Editing an antibody against a DUF424 protein

The target is a DUF424 domain-containing protein from Nitrososphaerota.

Target sequence (residues cited without a prefix): MSYWMKMHRSLTGEVVVAVCDSELLGLRLRVRDGYEVSVSPDFYMGRVVDWEGVKRAMEGATIINLLGNDVVSRAISEGLVCESACIEVGGIKHVQLFR

Starting antibody Fv (heavy chain H:, light chain L:, each numbered sequentially): VH: EVQLVESGGGLVQPGGSLRLSCAASGFVFNIYAIHWVRQAPGKGLEWVAYINVSDGETDYADSVKGRFTISADTSKNTAYLQMNSLRAEDTAVYYCSRSLGFLPGLNYLDYWGQGTLVTVSS VL: DIQMTQSPSSLSASVGDRVTITCRASQAIGNFLAWYQQKPGKAPKLLIYAASILQSGVPSRFSGSGSGTDFTLTISSLQPEDFATYYCQSALGDVTFGQGTKVEIK

Predicted structure:
Amino acid sequence: MSYWMKMHRSLTGEVVVAVCDSELLGLRLRVRDGYEVSVSPDFYMGRVVDWEGVKRAMEGATIINLLGNDVVSRAISEGLVCESACIEVGGIKHVQLFR
Amino acid sequence: EVQLVESGGGLVQPGGSLRLSCAASGFVFNIYAIHWVRQAPGKGLEWVAYINVSDGETDYADSVKGRFTISADTSKNTAYLQMNSLRAEDTAVYYCSRSLGFLPGLNYLDYWGQGTLVTVSS
Amino acid sequence: DIQMTQSPSSLSASVGDRVTITCRASQAIGNFLAWYQQKPGKAPKLLIYAASILQSGVPSRFSGSGSGTDFTLTISSLQPEDFATYYCQSALGDVTFGQGTKVEIK
Repeated sequence: MSYWMKMHRSLTGEVVVAVCDSELLGLRLRVRDGYEVSVSPDFYMGRVVDWEGVKRAMEGATIINLLGNDVVSRAISEGLVCESACIEVGGIKHVQLFR
Repeated sequence: EVQLVESGGGLVQPGGSLRLSCAASGFVFNIYAIHWVRQAPGKGLEWVAYINVSDGETDYADSVKGRFTISADTSKNTAYLQMNSLRAEDTAVYYCSRSLGFLPGLNYLDYWGQGTLVTVSS
Repeated sequence: DIQMTQSPSSLSASVGDRVTITCRASQAIGNFLAWYQQKPGKAPKLLIYAASILQSGVPSRFSGSGSGTDFTLTISSLQPEDFATYYCQSALGDVTFGQGTKVEIK
């Protein structure tokens, strides 16, 4: 499995790790009538990584943002995220964690 | 360290104007939305406005539409609230706060400033 | 517009009590729901996000539950430092706060 991942680093130590399933990039997800969410390349498109790359980046993250049925299911199966922390955005699993 | 620092509050007469600033530091400003939330003395929290810094999208509470304008200057990591035609009911402590701005359905306000007091009084 | 209604508006309880605060959304919001704690003279602090996930540094006596339209904040054993006003907030699209619940320690 491969994912798009971008790390947003501040000069003072905030690290936002944004990961989406590779097929989602650039799509618009309809959340409800009149509301869409863009899977923005500005936020998610850094480099392509495998799951081990995602795990390594998450270790240093202060905020983790995962979007996708594959990446979220993998994080749940490895005990990194509770299923109860998951939400759906246009039928796609999403998690945002504050460390 | 993430910080949000409000400034620009003060005493102003009804019909007057005031510009509030929210100086941000310690985070990547342009991936967030900045919100203004106000609290009248002894009252609850009332959301006022936001700006998604990445794309410039804004929205306002009905109570302030047409009178208030939110903006951001990414070169200064600062958001602003221009308040015009001020009324007594605008008297409040004004807080700025942030949410991660790329998923507009996820407005969790994880850091807040300490607030700046705006008093609208004769 | 989503309206958020909290109950009760205020309560008094003793140290050690279990306290329950409810929040009802006028429309289904999934679990896009946050809880905030505000102590007198201070800014609000994010306590719980995604209806049930504790923010970092929040004591485990706090818990959140619910989805759809009905949500609950529970303090399992009230402590003196929990004297505060608690707000729920819809995080889906529009940002709307409940009117708040003031918790007073007897």

All structures and binding outcomes here are computed predictions, not measurements.

Q: In the starting parent, H:L106 in CDR-H3 rests against I87 and H94, while CDR-L2's L:I53 and L:Q55 meet A85 and F98, respectively. What does H:L106V + L:I53F + L:Q55T do?

A: The step ranks worse. The phenylalanine adds C82, but valine only grazes the target and threonine loses F98. The shorter side chains probably give up too much packing.

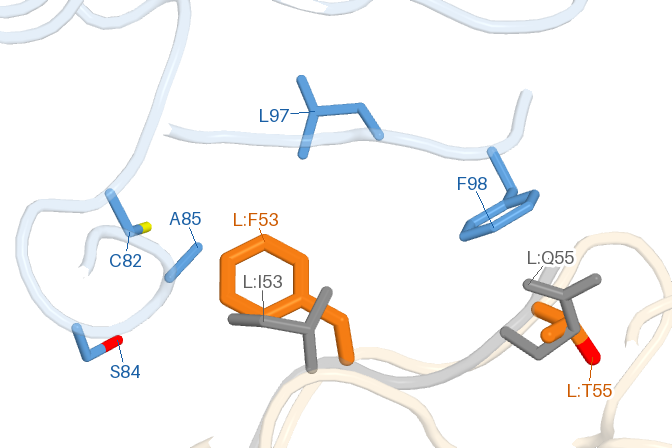
L:I53F and L:Q55T near C82, A85 and F98, with old side chains gray, new ones orange and target residues blue. Each close-up shows one of several predicted models, with close polar atoms joined by dashes; the text follows the consensus of the predictions, so the two can differ.

Q: H:D110 in CDR-H3 lies against F98; H:G101 and CDR-L1's L:G30 have no lasting contacts. How does H:G101I + H:D110G + L:G30D fare?

A: It is predicted to improve binding and becomes the parent. The pose shifts: H:I101 meets H94 and Q96, L:D30 forms a salt bridge with R32, and position 110 lets go. E14 trades its salt bridge with H:R98 for a backbone hydrogen bond from H:V28. Added packing and charge pairing may both help.

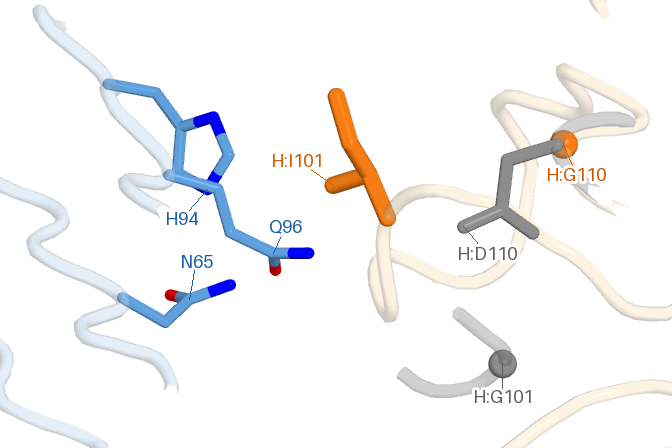
H:G101I and H:D110G near N65, H94 and Q96, with the old binder laid onto the new pose.

Q: H:V28 in CDR-H1 covers H8, R9, S10 and E14, and L:F32 in CDR-L1 touches V31 and V89. What about H:V28A + L:F32I?

A: Binding is predicted to suffer. Alanine keeps only the backbone bond to E14, and isoleucine just brushes V31, suggesting that both are too small.

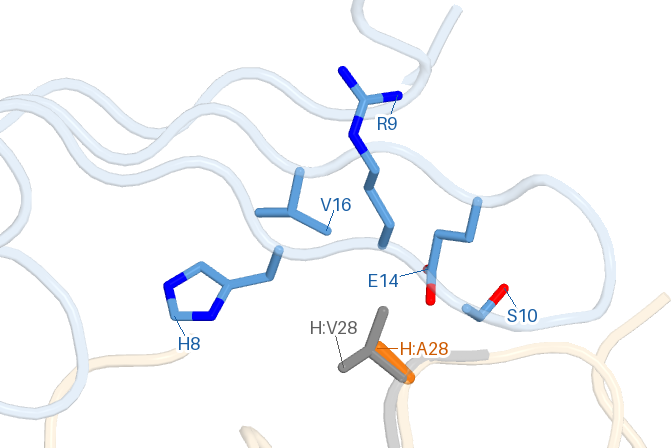
H:V28A beside H8, R9, S10 and E14.

Q: CDR-H1's H:F27 skims S10, T12 and E14, L:F32 meets V31 and V89, and L:I53 meets A85. What follows from H:F27L + L:F32M + L:I53R?

A: This ranks worse. Leucine stays peripheral, methionine holds only V31, and arginine hydrogen-bonds to the S84 backbone. Losing V89 and the L:D30 salt bridge may outweigh that bond.

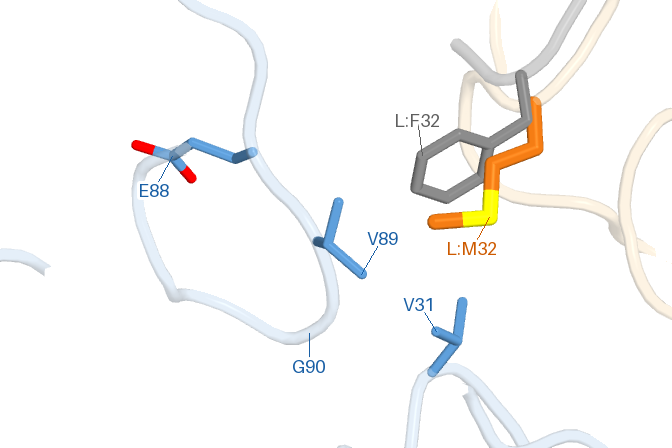
L:F32M near V31, E88 and V89.

Q: H:L106 now lightly touches V37, I87 and V89, and L:I53 still sits on A85. How does H:L106F + L:I53R compare?

A: It ranks far worse, although phenylalanine contacts I87 and arginine bonds to the backbone of S84, A85 and C86. H:I101 leaves H94 and H:P104 leaves S38, so the ring may be displacing CDR-H3.

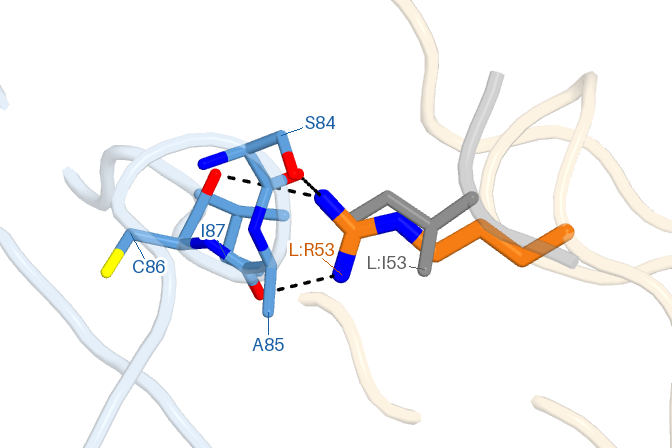
L:I53R beside S84, A85 and C86.

Q: Besides H:L106 at that hydrophobic patch, L:A50 in CDR-L2 brushes I87 and L:G93 in CDR-L3 brushes Y35. What happens with H:L106D + L:A50F + L:G93S?

A: The step is predicted to be very harmful. The pose moves, with aspartate hydrogen-bonding to H94 and Q96, phenylalanine covering A85 through I87, and serine making no contact. Burying a charge may cost more than these bonds repay.

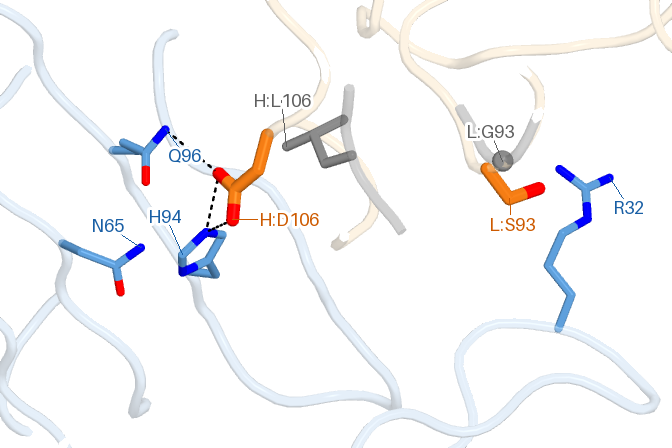
H:L106D and L:G93S with R32, H94 and Q96, the old binder laid onto the new pose.

Q: H:L103 in CDR-H3 nestles against V37 and H94, and L:F32 against V31 and V89. What is the effect of H:L103I + L:F32L?

A: It is predicted to impair binding. Isoleucine keeps both partners, but leucine only skims V31 and E88, and the L:D30 salt bridge disappears. The light-chain edit seems the likelier cause.

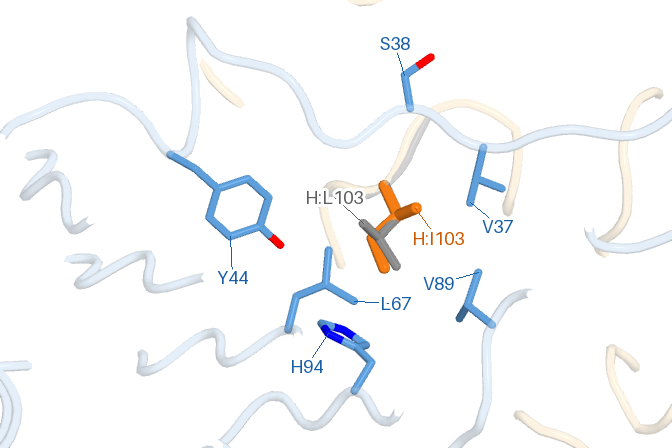
H:L103I near V37 and H94.

Q: Take those two residues again, plus CDR-H3's H:Y111, which grazes F98. Where does H:L103M + H:Y111D + L:F32Y land?

A: It ranks worse than the parent. Methionine retains V37 and H94, aspartate touches nothing, and tyrosine keeps V31 but exchanges V89 for a hydrogen bond to the E88 backbone. Reduced nonpolar contact may be responsible.

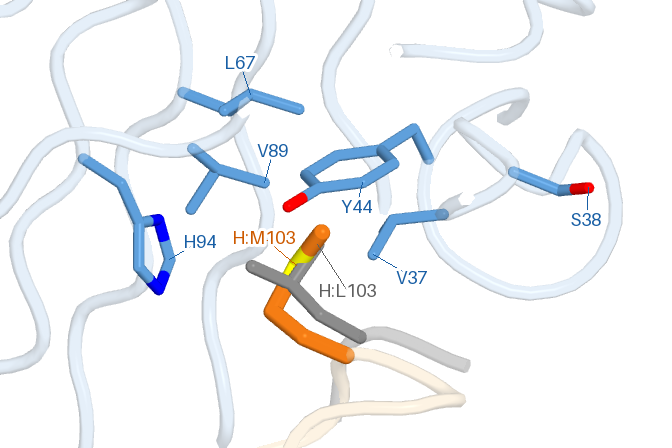
H:L103M near V37 and H94.

Q: H:G26 in CDR-H1 skims T12 and E14, H:F102 in CDR-H3 leans on F43, and L:I53 on A85. What comes of H:G26S + H:F102W + L:I53E?

A: Predicted binding is greatly impaired. Serine changes little, tryptophan adds S40, and glutamate scarcely reaches S84 and A85. The indole may be too bulky, and a charge is a poor partner for alanine.

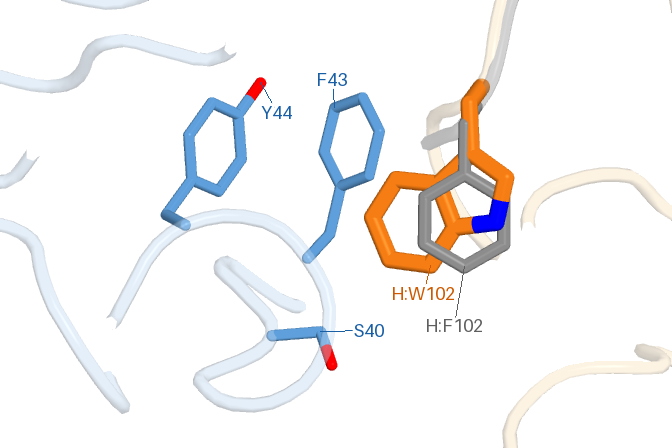
H:F102W beside S40, F43 and Y44.

Q: H:N30 in CDR-H1 has no stable contact, while H:F102 touches F43. What does H:N30S + H:F102L bring?

A: This ranks better, and both edits carry forward. Serine stays off the target. Leucine keeps F43, adds Q96 and hydrogen-bonds to it through its own backbone. The smaller side chain probably lets the loop settle there, although H:I101 leaves H94 and H:P104 leaves S38.

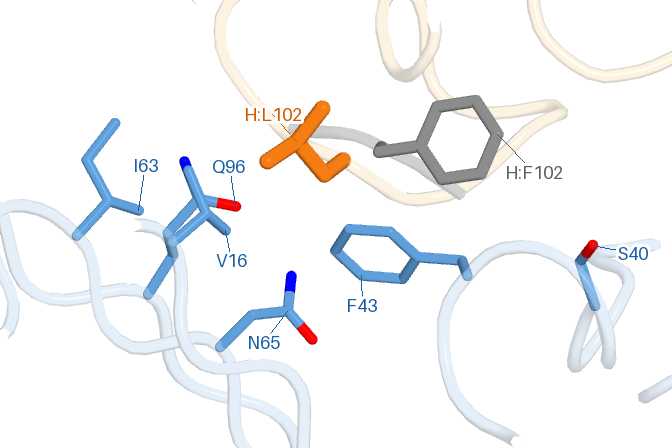
H:F102L among F43, N65 and Q96.

Q: H:D55 in CDR-H2, L:S52 in CDR-L2 and L:V95 in CDR-L3 all lack lasting contacts. How does H:D55E + L:S52N + L:V95P do?

A: It is predicted to be helpful and becomes the parent. The longer glutamate hydrogen-bonds to S40, despite approaching the like-charged D42. H:L102 gains a backbone bond to N65, and H:L106 settles on V37. Neither light-chain edit touches the target, so any contribution is presumably indirect.

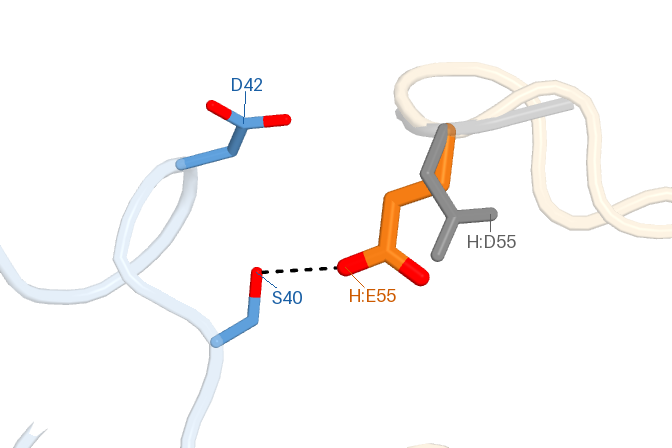
H:D55E near S40 and D42.

Q: H:G26 skims T12 and E14, L:F32 now rests on V31, and framework residue L:Y49 brushes Q96 and F98. What about H:G26K + L:F32S + L:Y49M?

A: The design ranks worse. Lysine adds nothing, methionine only grazes I87, and serine loses V31. L:L92 also leaves R32, so the missing ring may have supported neighboring contacts.

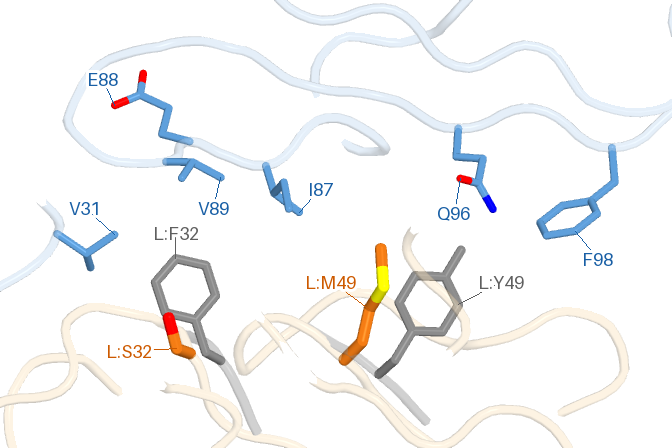
L:F32S and L:Y49M with V31, I87, Q96 and F98.

Q: In CDR-H3, H:L100 meets F98 and bonds to Q96, H:L102 engages F43, N65 and Q96, and H:G105 skims E36 and V37. What does H:L100V + H:L102Y + H:G105R do?

A: It ranks far worse. Valine preserves its contacts and arginine only brushes E36. Tyrosine lies against S40 and F43 without the backbone bonds, and H:Y32 leaves E14. A ring at 102 probably holds the loop away from N65 and Q96.

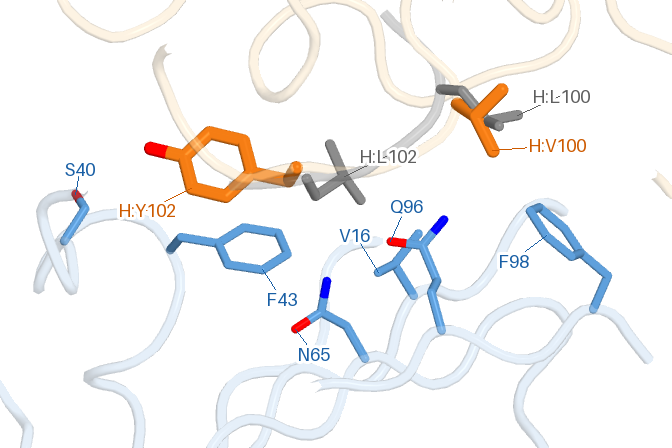
H:L102Y and H:L100V near F43, N65, Q96 and F98.

Q: H:V28 covers H8 through S10 and E14, H:L102 holds F43, N65 and Q96, and L:G93 grazes Y35. How does H:V28H + H:L102Q + L:G93V turn out?

A: It is predicted to impair binding severely. Histidine loses packing with S10 and E14, glutamine keeps only F43, and valine still just grazes Y35. A polar amide probably seats less well than leucine beside F43.

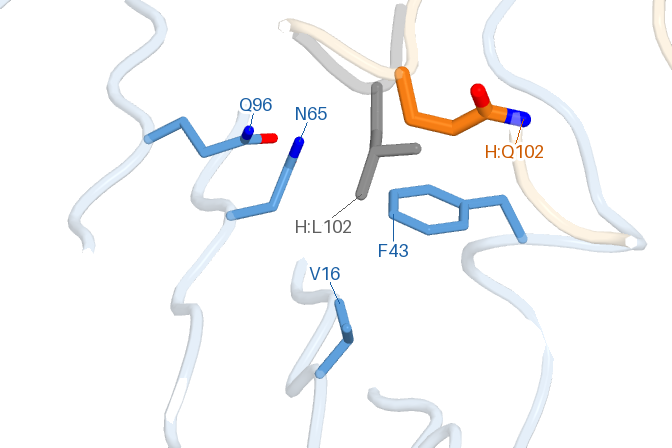
H:L102Q among V16, F43, N65 and Q96.

Q: H:I31 in CDR-H1 contacts H8, V16 and F43, H:S54 in CDR-H2 brushes D42, and L:D30 pairs with R32. What results from H:I31V + H:S54H + L:D30R?

A: The step is predicted to be harmful. Histidine bonds to the D42 backbone and arginine to the V31 backbone, but valine loses V16 and the salt bridge is gone. Placing a positive charge near R32 likely adds to the cost.

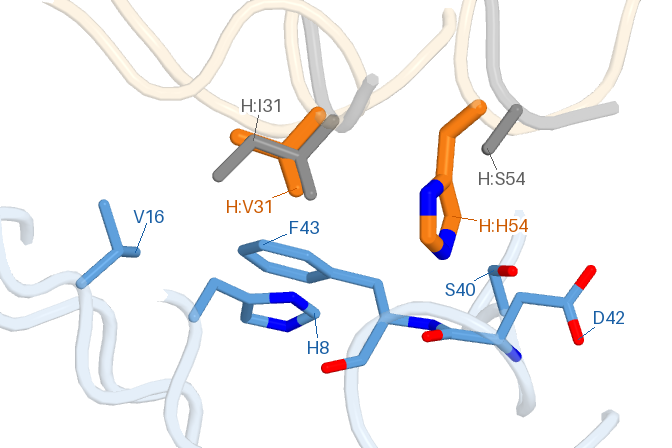
H:I31V and H:S54H near H8, V16, D42 and F43.

The best design carries H:N30S + H:D55E + H:G101I + H:F102L + H:D110G + L:G30D + L:S52N + L:V95P. It ranks far better than the start, with a confidently predicted interface.

Final sequence: VH: EVQLVESGGGLVQPGGSLRLSCAASGFVFSIYAIHWVRQAPGKGLEWVAYINVSEGETDYADSVKGRFTISADTSKNTAYLQMNSLRAEDTAVYYCSRSLILLPGLNYLGYWGQGTLVTVSS VL: DIQMTQSPSSLSASVGDRVTITCRASQAIDNFLAWYQQKPGKAPKLLIYAANILQSGVPSRFSGSGSGTDFTLTISSLQPEDFATYYCQSALGDPTFGQGTKVEIK

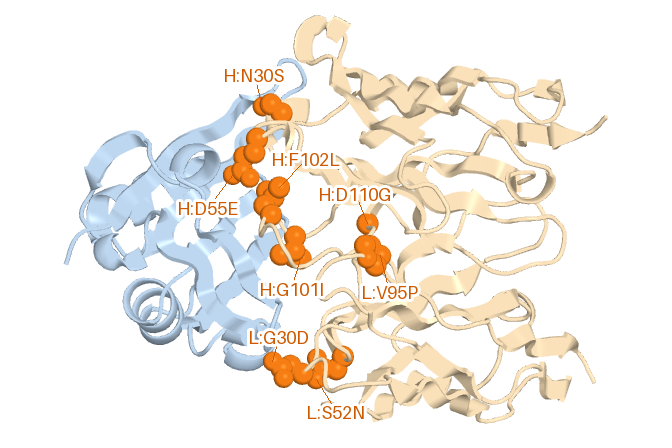
The final complex, with the target pale blue, the binder pale orange and side chains that differ from the start as orange spheres.

No edit was tested alone, so preferences at individual positions are inferred. The predictions favor an aliphatic CDR-H3, with H:L100, H:I101, H:L102, H:L103 and H:L106 spread over F98, Q96, F43, H94 and V37, and backbone hydrogen bonds to Q96 and N65. In CDR-H1, they favor H:V28 and H:I31 against the H8 strand and F43, with H:Y32 bonding to E14. On the light chain, L:F32 suits V31 and L:I53 suits A85. Acidic side chains fit at L:D30, facing R32, and H:E55, reaching S40.

The predictions argue against rings or a polar side chain at heavy position 102, replacing H:L106, L:F32 or L:I53, shortening the CDR-H1 hydrophobic residues, and putting a positive charge near R32. They also discourage giving up snug nonpolar packing for an extra hydrogen bond.